Engineer: The surface this nanobody covers is a patch of strands and surrounding loops, edged by helical residues, on the cyclophilin-type domain of human PPIL2, a RING-type E3 ubiquitin-protein ligase.

The target sequence is: KKGYVRLHTNKGDLNLELHCDLTPKTCENFIRLCKKHYYDGTIFHRSIRNFVIQGGDPTGTGTGGESYWGKPFKDEFRPNLSHTGRGILSMANSGPNSNRSQFFITFRSCAYLDKKHTIFGRVVGGFDVLTAMENVESDPKTDRPKEEIRIDATTV

The starting nanobody is: EVQLVESGGGLVQPGRSLTLSCAASGFISDDQIVGWYRQAPGKQRELVAAIRDKGTGYADSVKGRFTISRDNAKNSIYLQMNSLRPEDTALYYCAAFYLAGGLPYWGQGTQVTVSS

In silico complex, binder last:
């Protein structure tokens, strides 16, 4: 079964379809974190044109965040899921089986990330919002959006 | 901390080729993403090519013309740029990072100017 989450950002809403049928643990983590308001007030701390926008770290540094269970969890790679196209929702990590809370959304195909990051959903509405996010200029040293892009709330 | 140094930029005529080099001062893991980025005057920095392990990817504007490669023996990453166009004029940077890691390692960049 697919799951659905709406991110209410200060740039507008992003509607996400989650692959709960294919990546159940990753989707449970994301949904549970949304339900406990873990992502409320978090920023997208890194945005790179033609690549990805990344968020889900309550510290805003890119090195923080924790899974719903308080420890890293295993990757859920699926051969029929690829980072092909814009709007792929996938987990950031610091190596194999190190998933916590950080996630990214692709601005374009990133197949070199396949089998390295768990794809757990896709954007199904709000591509104009995603474009608005991509168009915010980022600091060239840090890739942090110069105008804050923030998740104000989530709806499961 | 690994330092990256770009070289190989210059002034070239449209239709010509140029090879950019990115020399690393230390080991870059196959799990790190290494990318070539460019920033034209008045525009945002954008990813043009990336390599991770054996996988590569390219921006649509350079696909078929640019090739990223990695030479682990020389600890270097290359960008072969063929059929250069004036719109490829930019300051080109290489960087290496993990998505859930800290800040990327950025170099100072190397200027490519394509002009007739």
């Amino acid at each position: 079964k697919k799951g659905y989450v709406r991110l209410h950002t200060n740039k507008g809403d992003l509607n996400l379809e989650l692959h709960c049928d294919l990546t159940p643990k990753t989707c449970e983590n994301f949904i549970r974190l949304c339900k406990k308001h873990y992502y409320d007030g978090t920023i997208f701390h890194r945005s790179i044109r033609n690549f990805v926008i990344q968020g889900g770290d309550p510290t805003g540094t890119g090195t923080g965040g924790e899974s719903y269970w308080g420890k890293p969890f295993k990757d859920e790679f699926r051969p029929n899921l690829s980072h092909t196209g814009r709007g792929i929702l996938s987990m950031a990590n610091s190596g194999p089986n190190s998933n916590r809370s950080q996630f990214f959304i692709t601005f374009r195909s990133c197949a070199y990330l396949d089998k390295k990051h768990t794809i757990f959903g896709r954007v199904v509405g709000g591509f104009d919002v995603l474009t608005a996010m991509e168009n915010v200029e980022s600091d060239p040293k840090t890739d942090r959006p110069k105008e804050e892009i923030r998740i104000d709330a989530t709806t499961v | 901390e690994v330092q990256l140094v770009e070289s190989g930029g210059g002034l070239v005529q449209p239709g010509r080729s140029l090879t950019l080099s990115c020399a690393a001062s230390g080991f870059i893991s196959d799990d790190q993403i290494v990318g070539w980025y460019r920033q034209a005057p008045g525009k945002q920095r954008e990813l043009v090519a990336a390599i991770r392990d054996k996988g590569t990817g390219y921006a649509d504007s350079v696909k078929g013309r640019f090739t990223i490669s990695r030479d682990n023996a020389k600890n270097s990453i290359y960008l072969q740029m063929n059929s250069l166009r004036p719109e490829d004029t930019a300051l080109y940077y290489c960087a290496a990072f993990y998505l859930a890691g800290g800040l990327p390692y950025w170099g100072q960049g190397t200027q490519v100017t394509v002009s007739s």

Analyst: All structures and binding effects here are computed estimates, untested by experiment. Numbering runs sequentially along each chain, without an antibody scheme. Each mutant is compared with the parent sequence, the best design up to that point.

Engineer: L99H/G102I in CDR3 would impair recognition of the target. True?

Analyst: True, predicted recognition is severely impaired. Binder L99 nestles against target F51, F104, L113 and H117, while binder G102's backbone hydrogen-bonds to target R46. The mutant has no reliable pose. Polarity in a greasy pocket or bulk replacing glycine could be responsible.

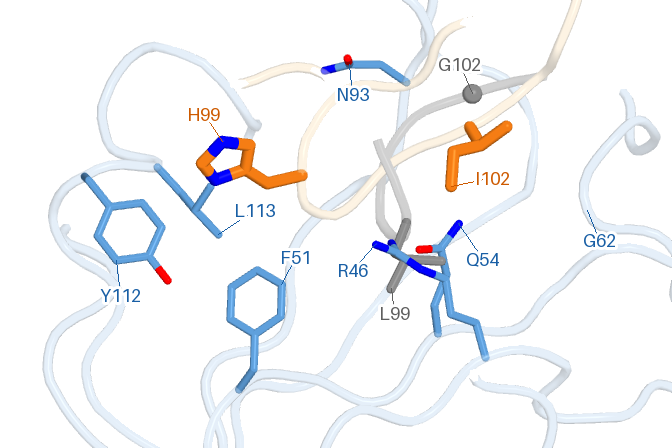
L99H/G102I near target R46, F51 and L113, with the old binder laid onto the new pose, old side chains gray, new ones orange and target residues blue. Dashes in these pictures mark polar contacts in a single prediction; the text counts only contacts that most of the models share.

Engineer: Does A50F in CDR2 impair binding?

Analyst: Yes, predicted binding falls sharply. The alanine rests against target Y112, and with phenylalanine the binder cannot be placed with confidence. There is probably no room for a ring.

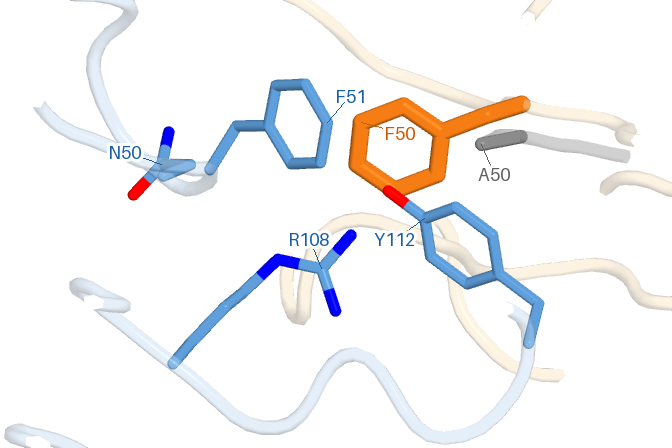
A50F beside target N50, F51, R108 and Y112.

Engineer: Is Q32R/R52L an upgrade over the parent sequence?

Analyst: Yes, a predicted upgrade, and both mutations carry forward. In CDR2, arginine's packing against target K116 and hydrogen bond to H117 give way to leucine packing against target Y112, L113 and K116. That largely nonpolar patch may suit leucine. CDR1 position 32 makes no lasting contact either way, but its contribution cannot be separated.

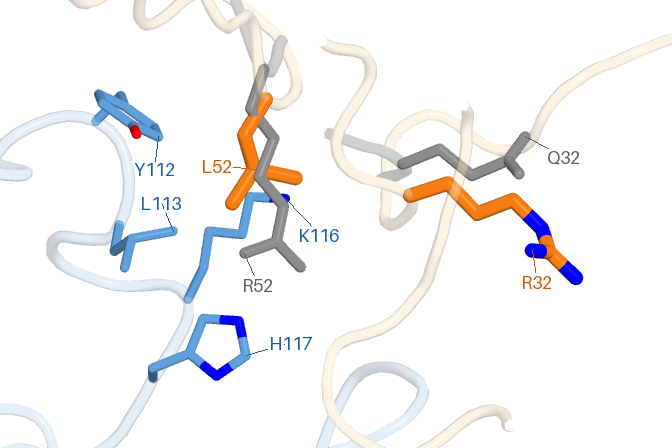
Q32R/R52L with target Y112, L113, K116 and H117.

Engineer: Is I33V/P104Q likely to make the binder stickier?

Analyst: No, predicted binding is about unchanged, so the parent sequence stays. In CDR1, valine only grazes target L113, where isoleucine packs. In CDR3, glutamine replaces a marginal proline contact with a hydrogen bond to target D143. The effects may cancel, or both may be small.

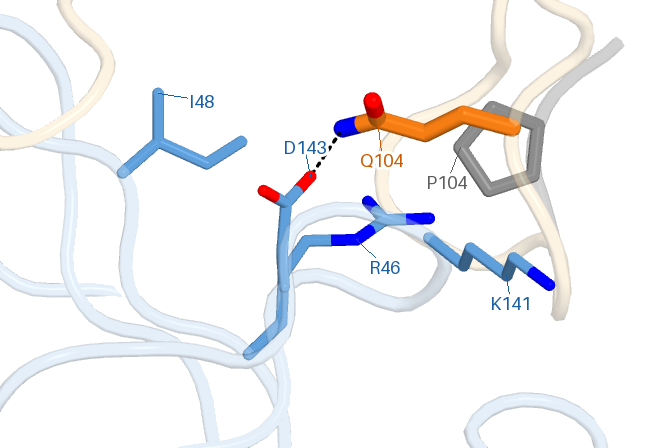
P104Q with target R46, I48, K141 and D143.

Engineer: How does G55A look for binding?

Analyst: Mildly promising: predicted binding improves slightly, and the mutation is kept. This CDR2 glycine only brushes target Y112, whereas alanine packs against it, plausibly filling a small gap with its methyl group. Binder Y98 also gains contact with target G95.

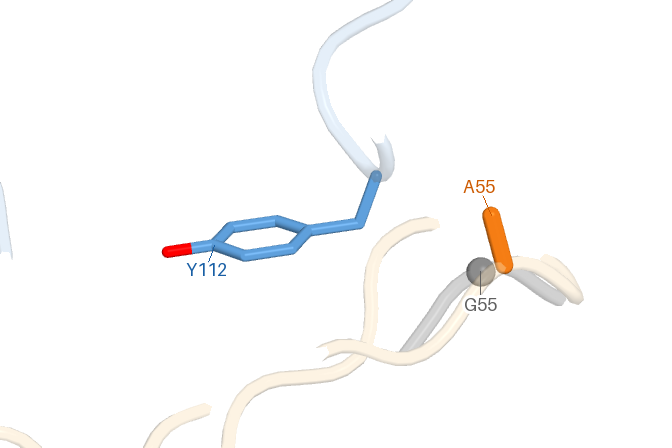
G55A beside target Y112.

Engineer: Classify V34I: is binding increased, decreased or unchanged?

Analyst: Essentially unchanged in the prediction, so it is not kept. Neither side chain at this CDR1 position steadily touches the target, which may explain the indifference.

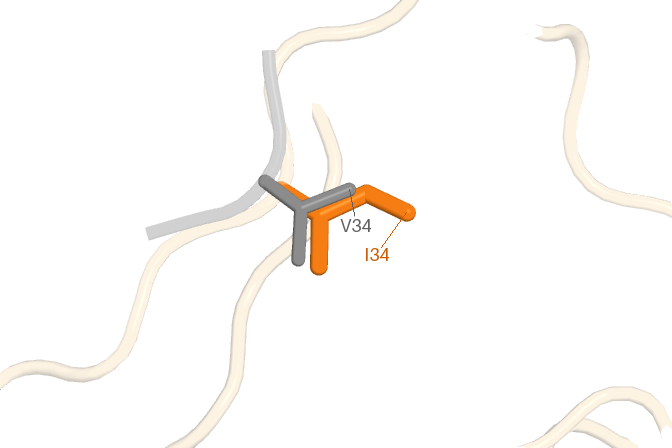
V34I, with no target residue close enough to draw.

Engineer: A55S/F97R would impair recognition. True?

Analyst: Not true; modelled recognition holds steady, and the parent sequence remains. Serine still lies against target Y112. CDR3 position 97 trades packing against target F51 for a salt bridge with D143, but the arginine also approaches target R46, where repulsion may offset any gain.

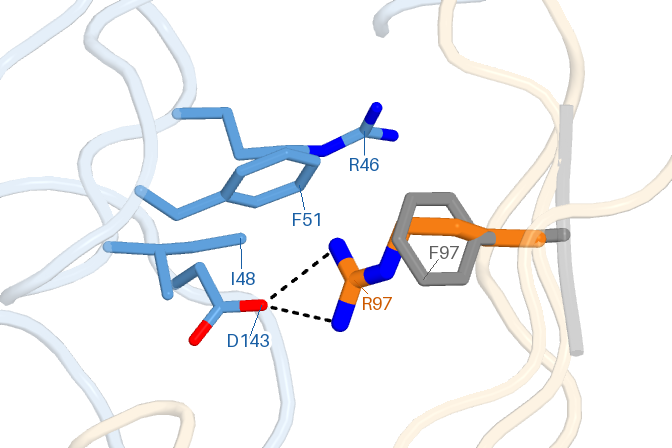
F97R among target R46, I48, F51 and D143.

Engineer: Does A55Y/P104Q impair binding?

Analyst: Yes, binding is predicted to suffer. Tyrosine retains contact with target Y112 and glutamine hydrogen-bonds to target R46, but binder L99 loses its packing against target Q54. The bulky tyrosine might shift the binder, though neither mutation appears alone.

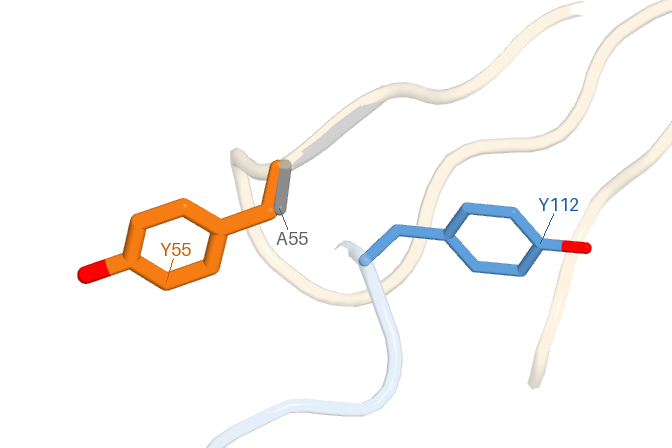
A55Y beside target Y112.

Engineer: Is Y98R in CDR3 an upgrade?

Analyst: No, a slight predicted downgrade. Tyrosine lies along target S94 and G95. Arginine keeps S94 and makes a backbone hydrogen bond to target R46, but lets go of G95. Binder D31 also loses its salt bridge to target K116.

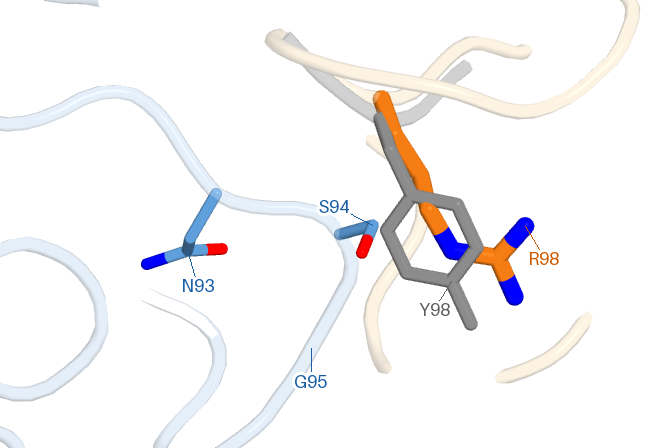
Y98R with target N93, S94 and G95.

Engineer: Is Y98N likely to make the binder stickier?

Analyst: No, it is expected to be less sticky. The backbone bonds to target R46, but packing against target S94 and G95 disappears, as does binder D31's salt bridge. Asparagine may be too short to cover that loop.

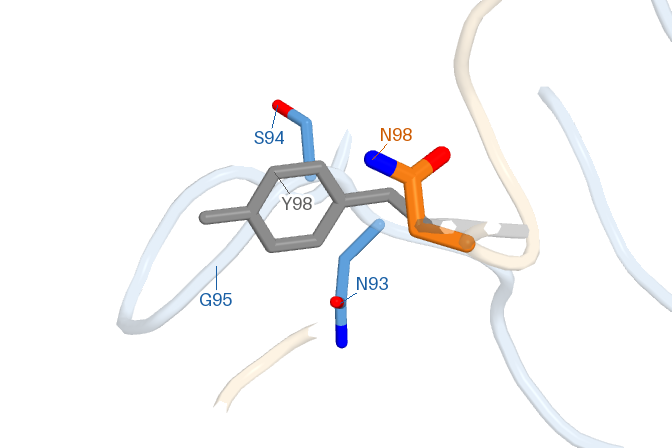
Y98N with target N93, S94 and G95.

Engineer: How does Y98T look?

Analyst: Very poor; computed binding deteriorates greatly. Like asparagine, threonine makes the backbone bond while losing the loop packing and binder D31's salt bridge. Its branching might strain CDR3, but the contacts don't explain the larger drop.

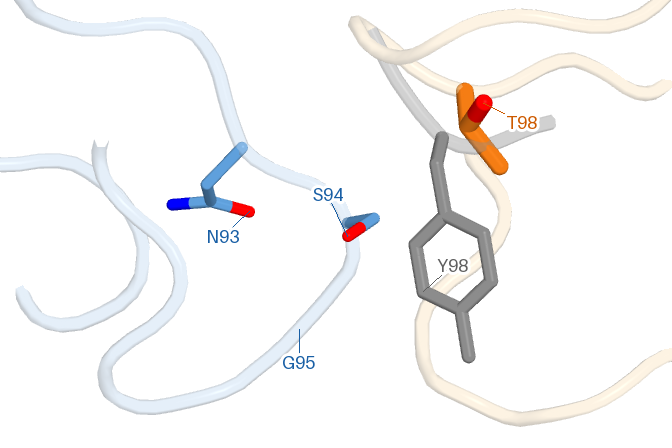
Y98T with target N93, S94 and G95.

Engineer: How would you classify the effect of L52I?

Analyst: Predicted binding is about unchanged, and leucine stays. Isoleucine gives up target L113 but keeps Y112 and K116, apparently enough nonpolar contact to serve equally well.

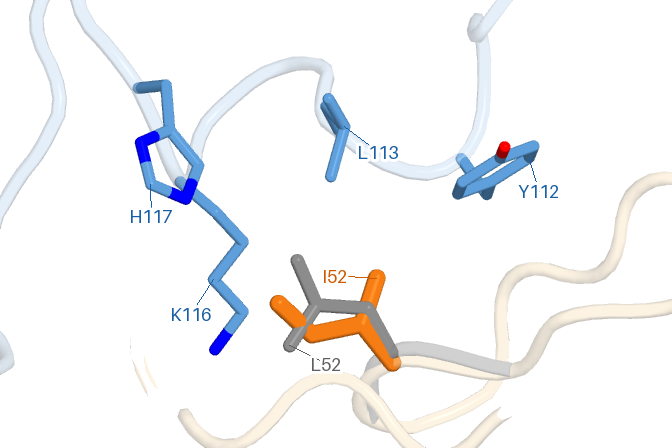
L52I with target Y112, L113, K116 and H117.

Engineer: A100Q in CDR3 would impair recognition. True?

Analyst: True, though the predicted loss is slight. Glutamine keeps alanine's contacts with target A92 and N93 and adds target Q102. However, binder framework residues Y37, E46 and L47 lose contacts at target I48 and R49, suggesting that the longer side chain unsettles the fit elsewhere.

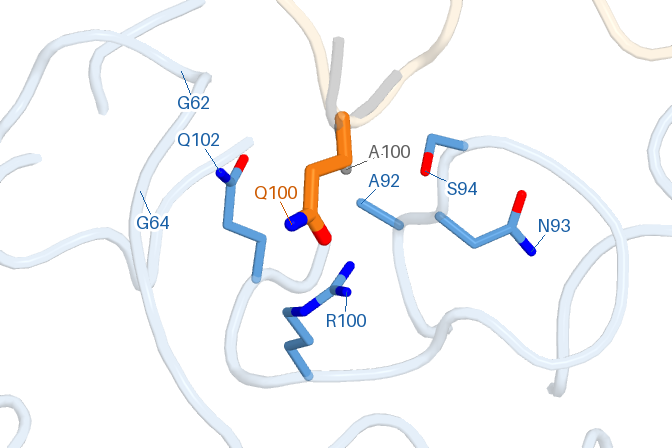
A100Q near target A92, N93 and Q102.

Engineer: Does Y98Q impair binding?

Analyst: Yes, modelled binding is impaired. Glutamine touches target S94 and hydrogen-bonds to its backbone, yet the target G95 contact and binder D31's salt bridge are lost. An added hydrogen bond seems not to replace the ring's broad face.

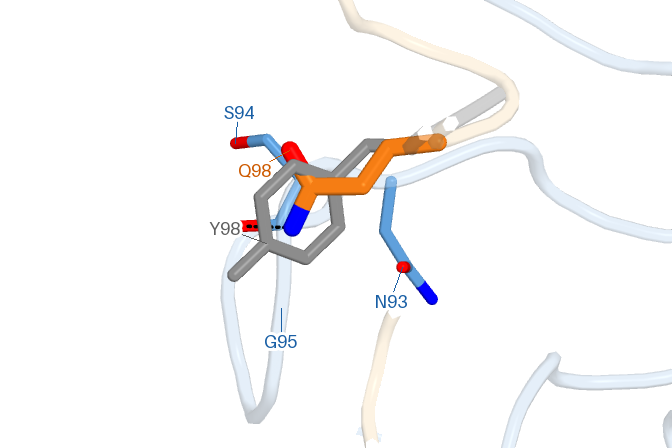
Y98Q with target N93, S94 and G95.

Engineer: Is D53E in CDR2 an upgrade?

Analyst: No, a large predicted downgrade. Either acid pairs with target K116, but with glutamate, binder D31 loses its own bridge to that lysine and binder L52 leaves target L113. The extra methylene probably disrupts a closely spaced arrangement.

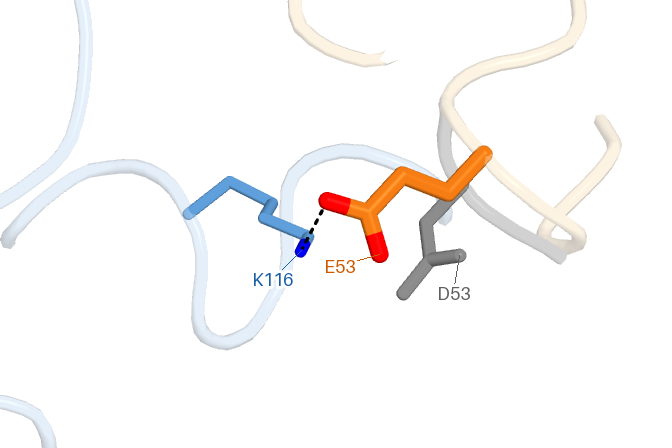
D53E beside target K116.

Engineer: Is D30W in CDR1 likely to make the binder stickier?

Analyst: No, it is predicted to be less sticky. Aspartate skims target K116, whereas tryptophan finds no stable partner, and neighboring binder D31 loses its salt bridge. Negative charge near that lysine may help even without close contact.

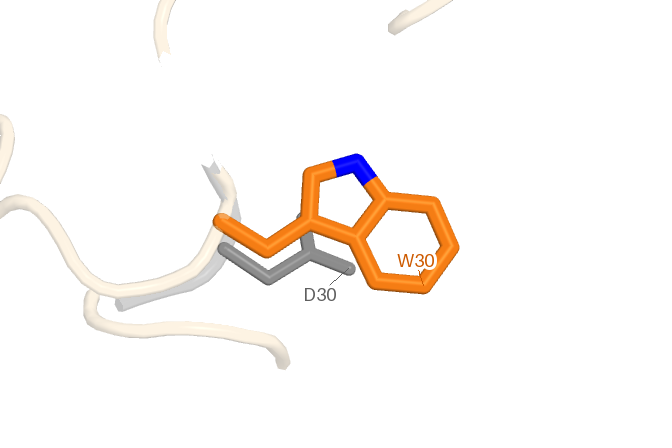
D30W, with no target residue near enough to show.

Engineer: How does L103D in CDR3 look?

Analyst: Modestly promising: predicted binding improves slightly, and it joins the parent sequence. Leucine touches target T142, while aspartate has no persistent contact, so any benefit seems indirect. Binder R45 gains a salt bridge to target D143, but that also appears in mutants that fare worse.

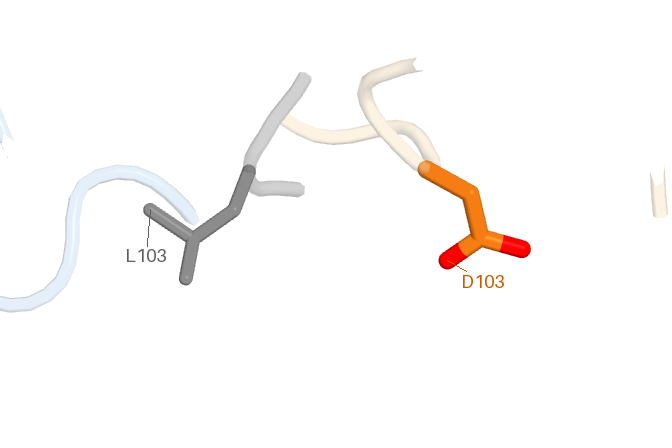
L103D, with the old binder laid onto the new pose and no target residue close enough to draw.

Engineer: On this parent sequence, does L52I leave binding increased, decreased or unchanged?

Analyst: Again about unchanged, by prediction, so it is not kept. Leucine here contacts target L113 and K116, and isoleucine contacts Y112 and K116. The patch appears to accept either shape.

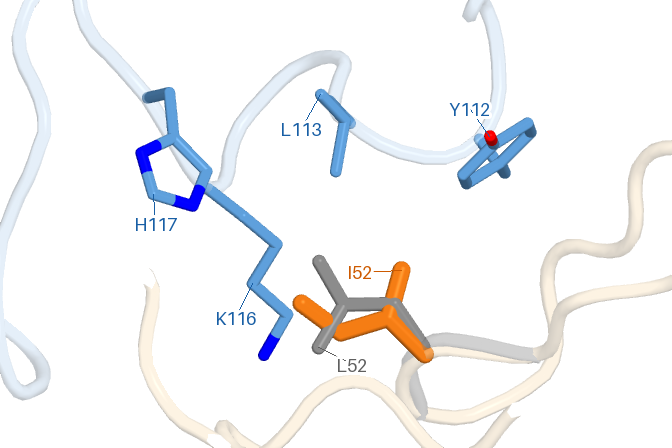
L52I with target Y112, L113, K116 and H117.

Engineer: Which design is best overall?

Analyst: The Q32R/R52L/G55A/L103D mutant, which has a confidently modelled interface and is predicted to bind far better than the start.

Its sequence is: EVQLVESGGGLVQPGRSLTLSCAASGFISDDRIVGWYRQAPGKQRELVAAILDKATGYADSVKGRFTISRDNAKNSIYLQMNSLRPEDTALYYCAAFYLAGGDPYWGQGTQVTVSS

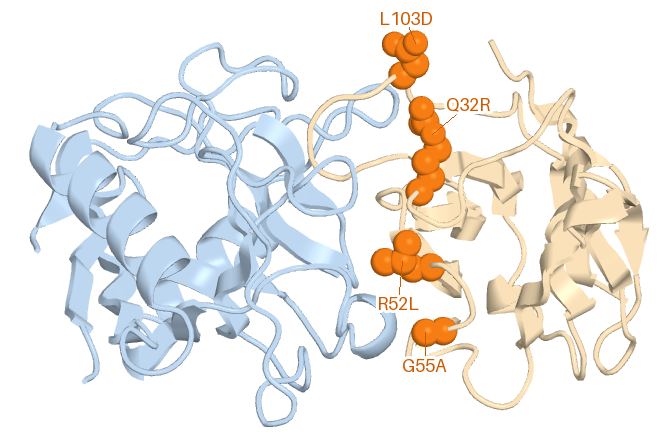
The whole final complex, with the target pale blue, the binder pale orange and side chains that differ from the start as orange spheres.

Engineer: What does this target want from a binder?

Analyst: In CDR3, the predictions favor L99 in the hydrophobic pocket around target F51 and F104, a small A100 against target N93, and Y98 beside target S94. In CDR2, they favor alanines at 50 and 55 against target Y112, and leucine or isoleucine at 52. Binder D31 and D53 should both reach target K116, since losing the D31 bridge repeatedly accompanies weaker predicted binding. Aspartate is slightly preferred to leucine at binder position 103.

They argue against bulk at binder positions 50 and 100, swapping Y98 for a nonaromatic polar residue, tryptophan at 30, the L99H/G102I and A55Y/P104Q pairs, and lengthening D53 even with its charge preserved.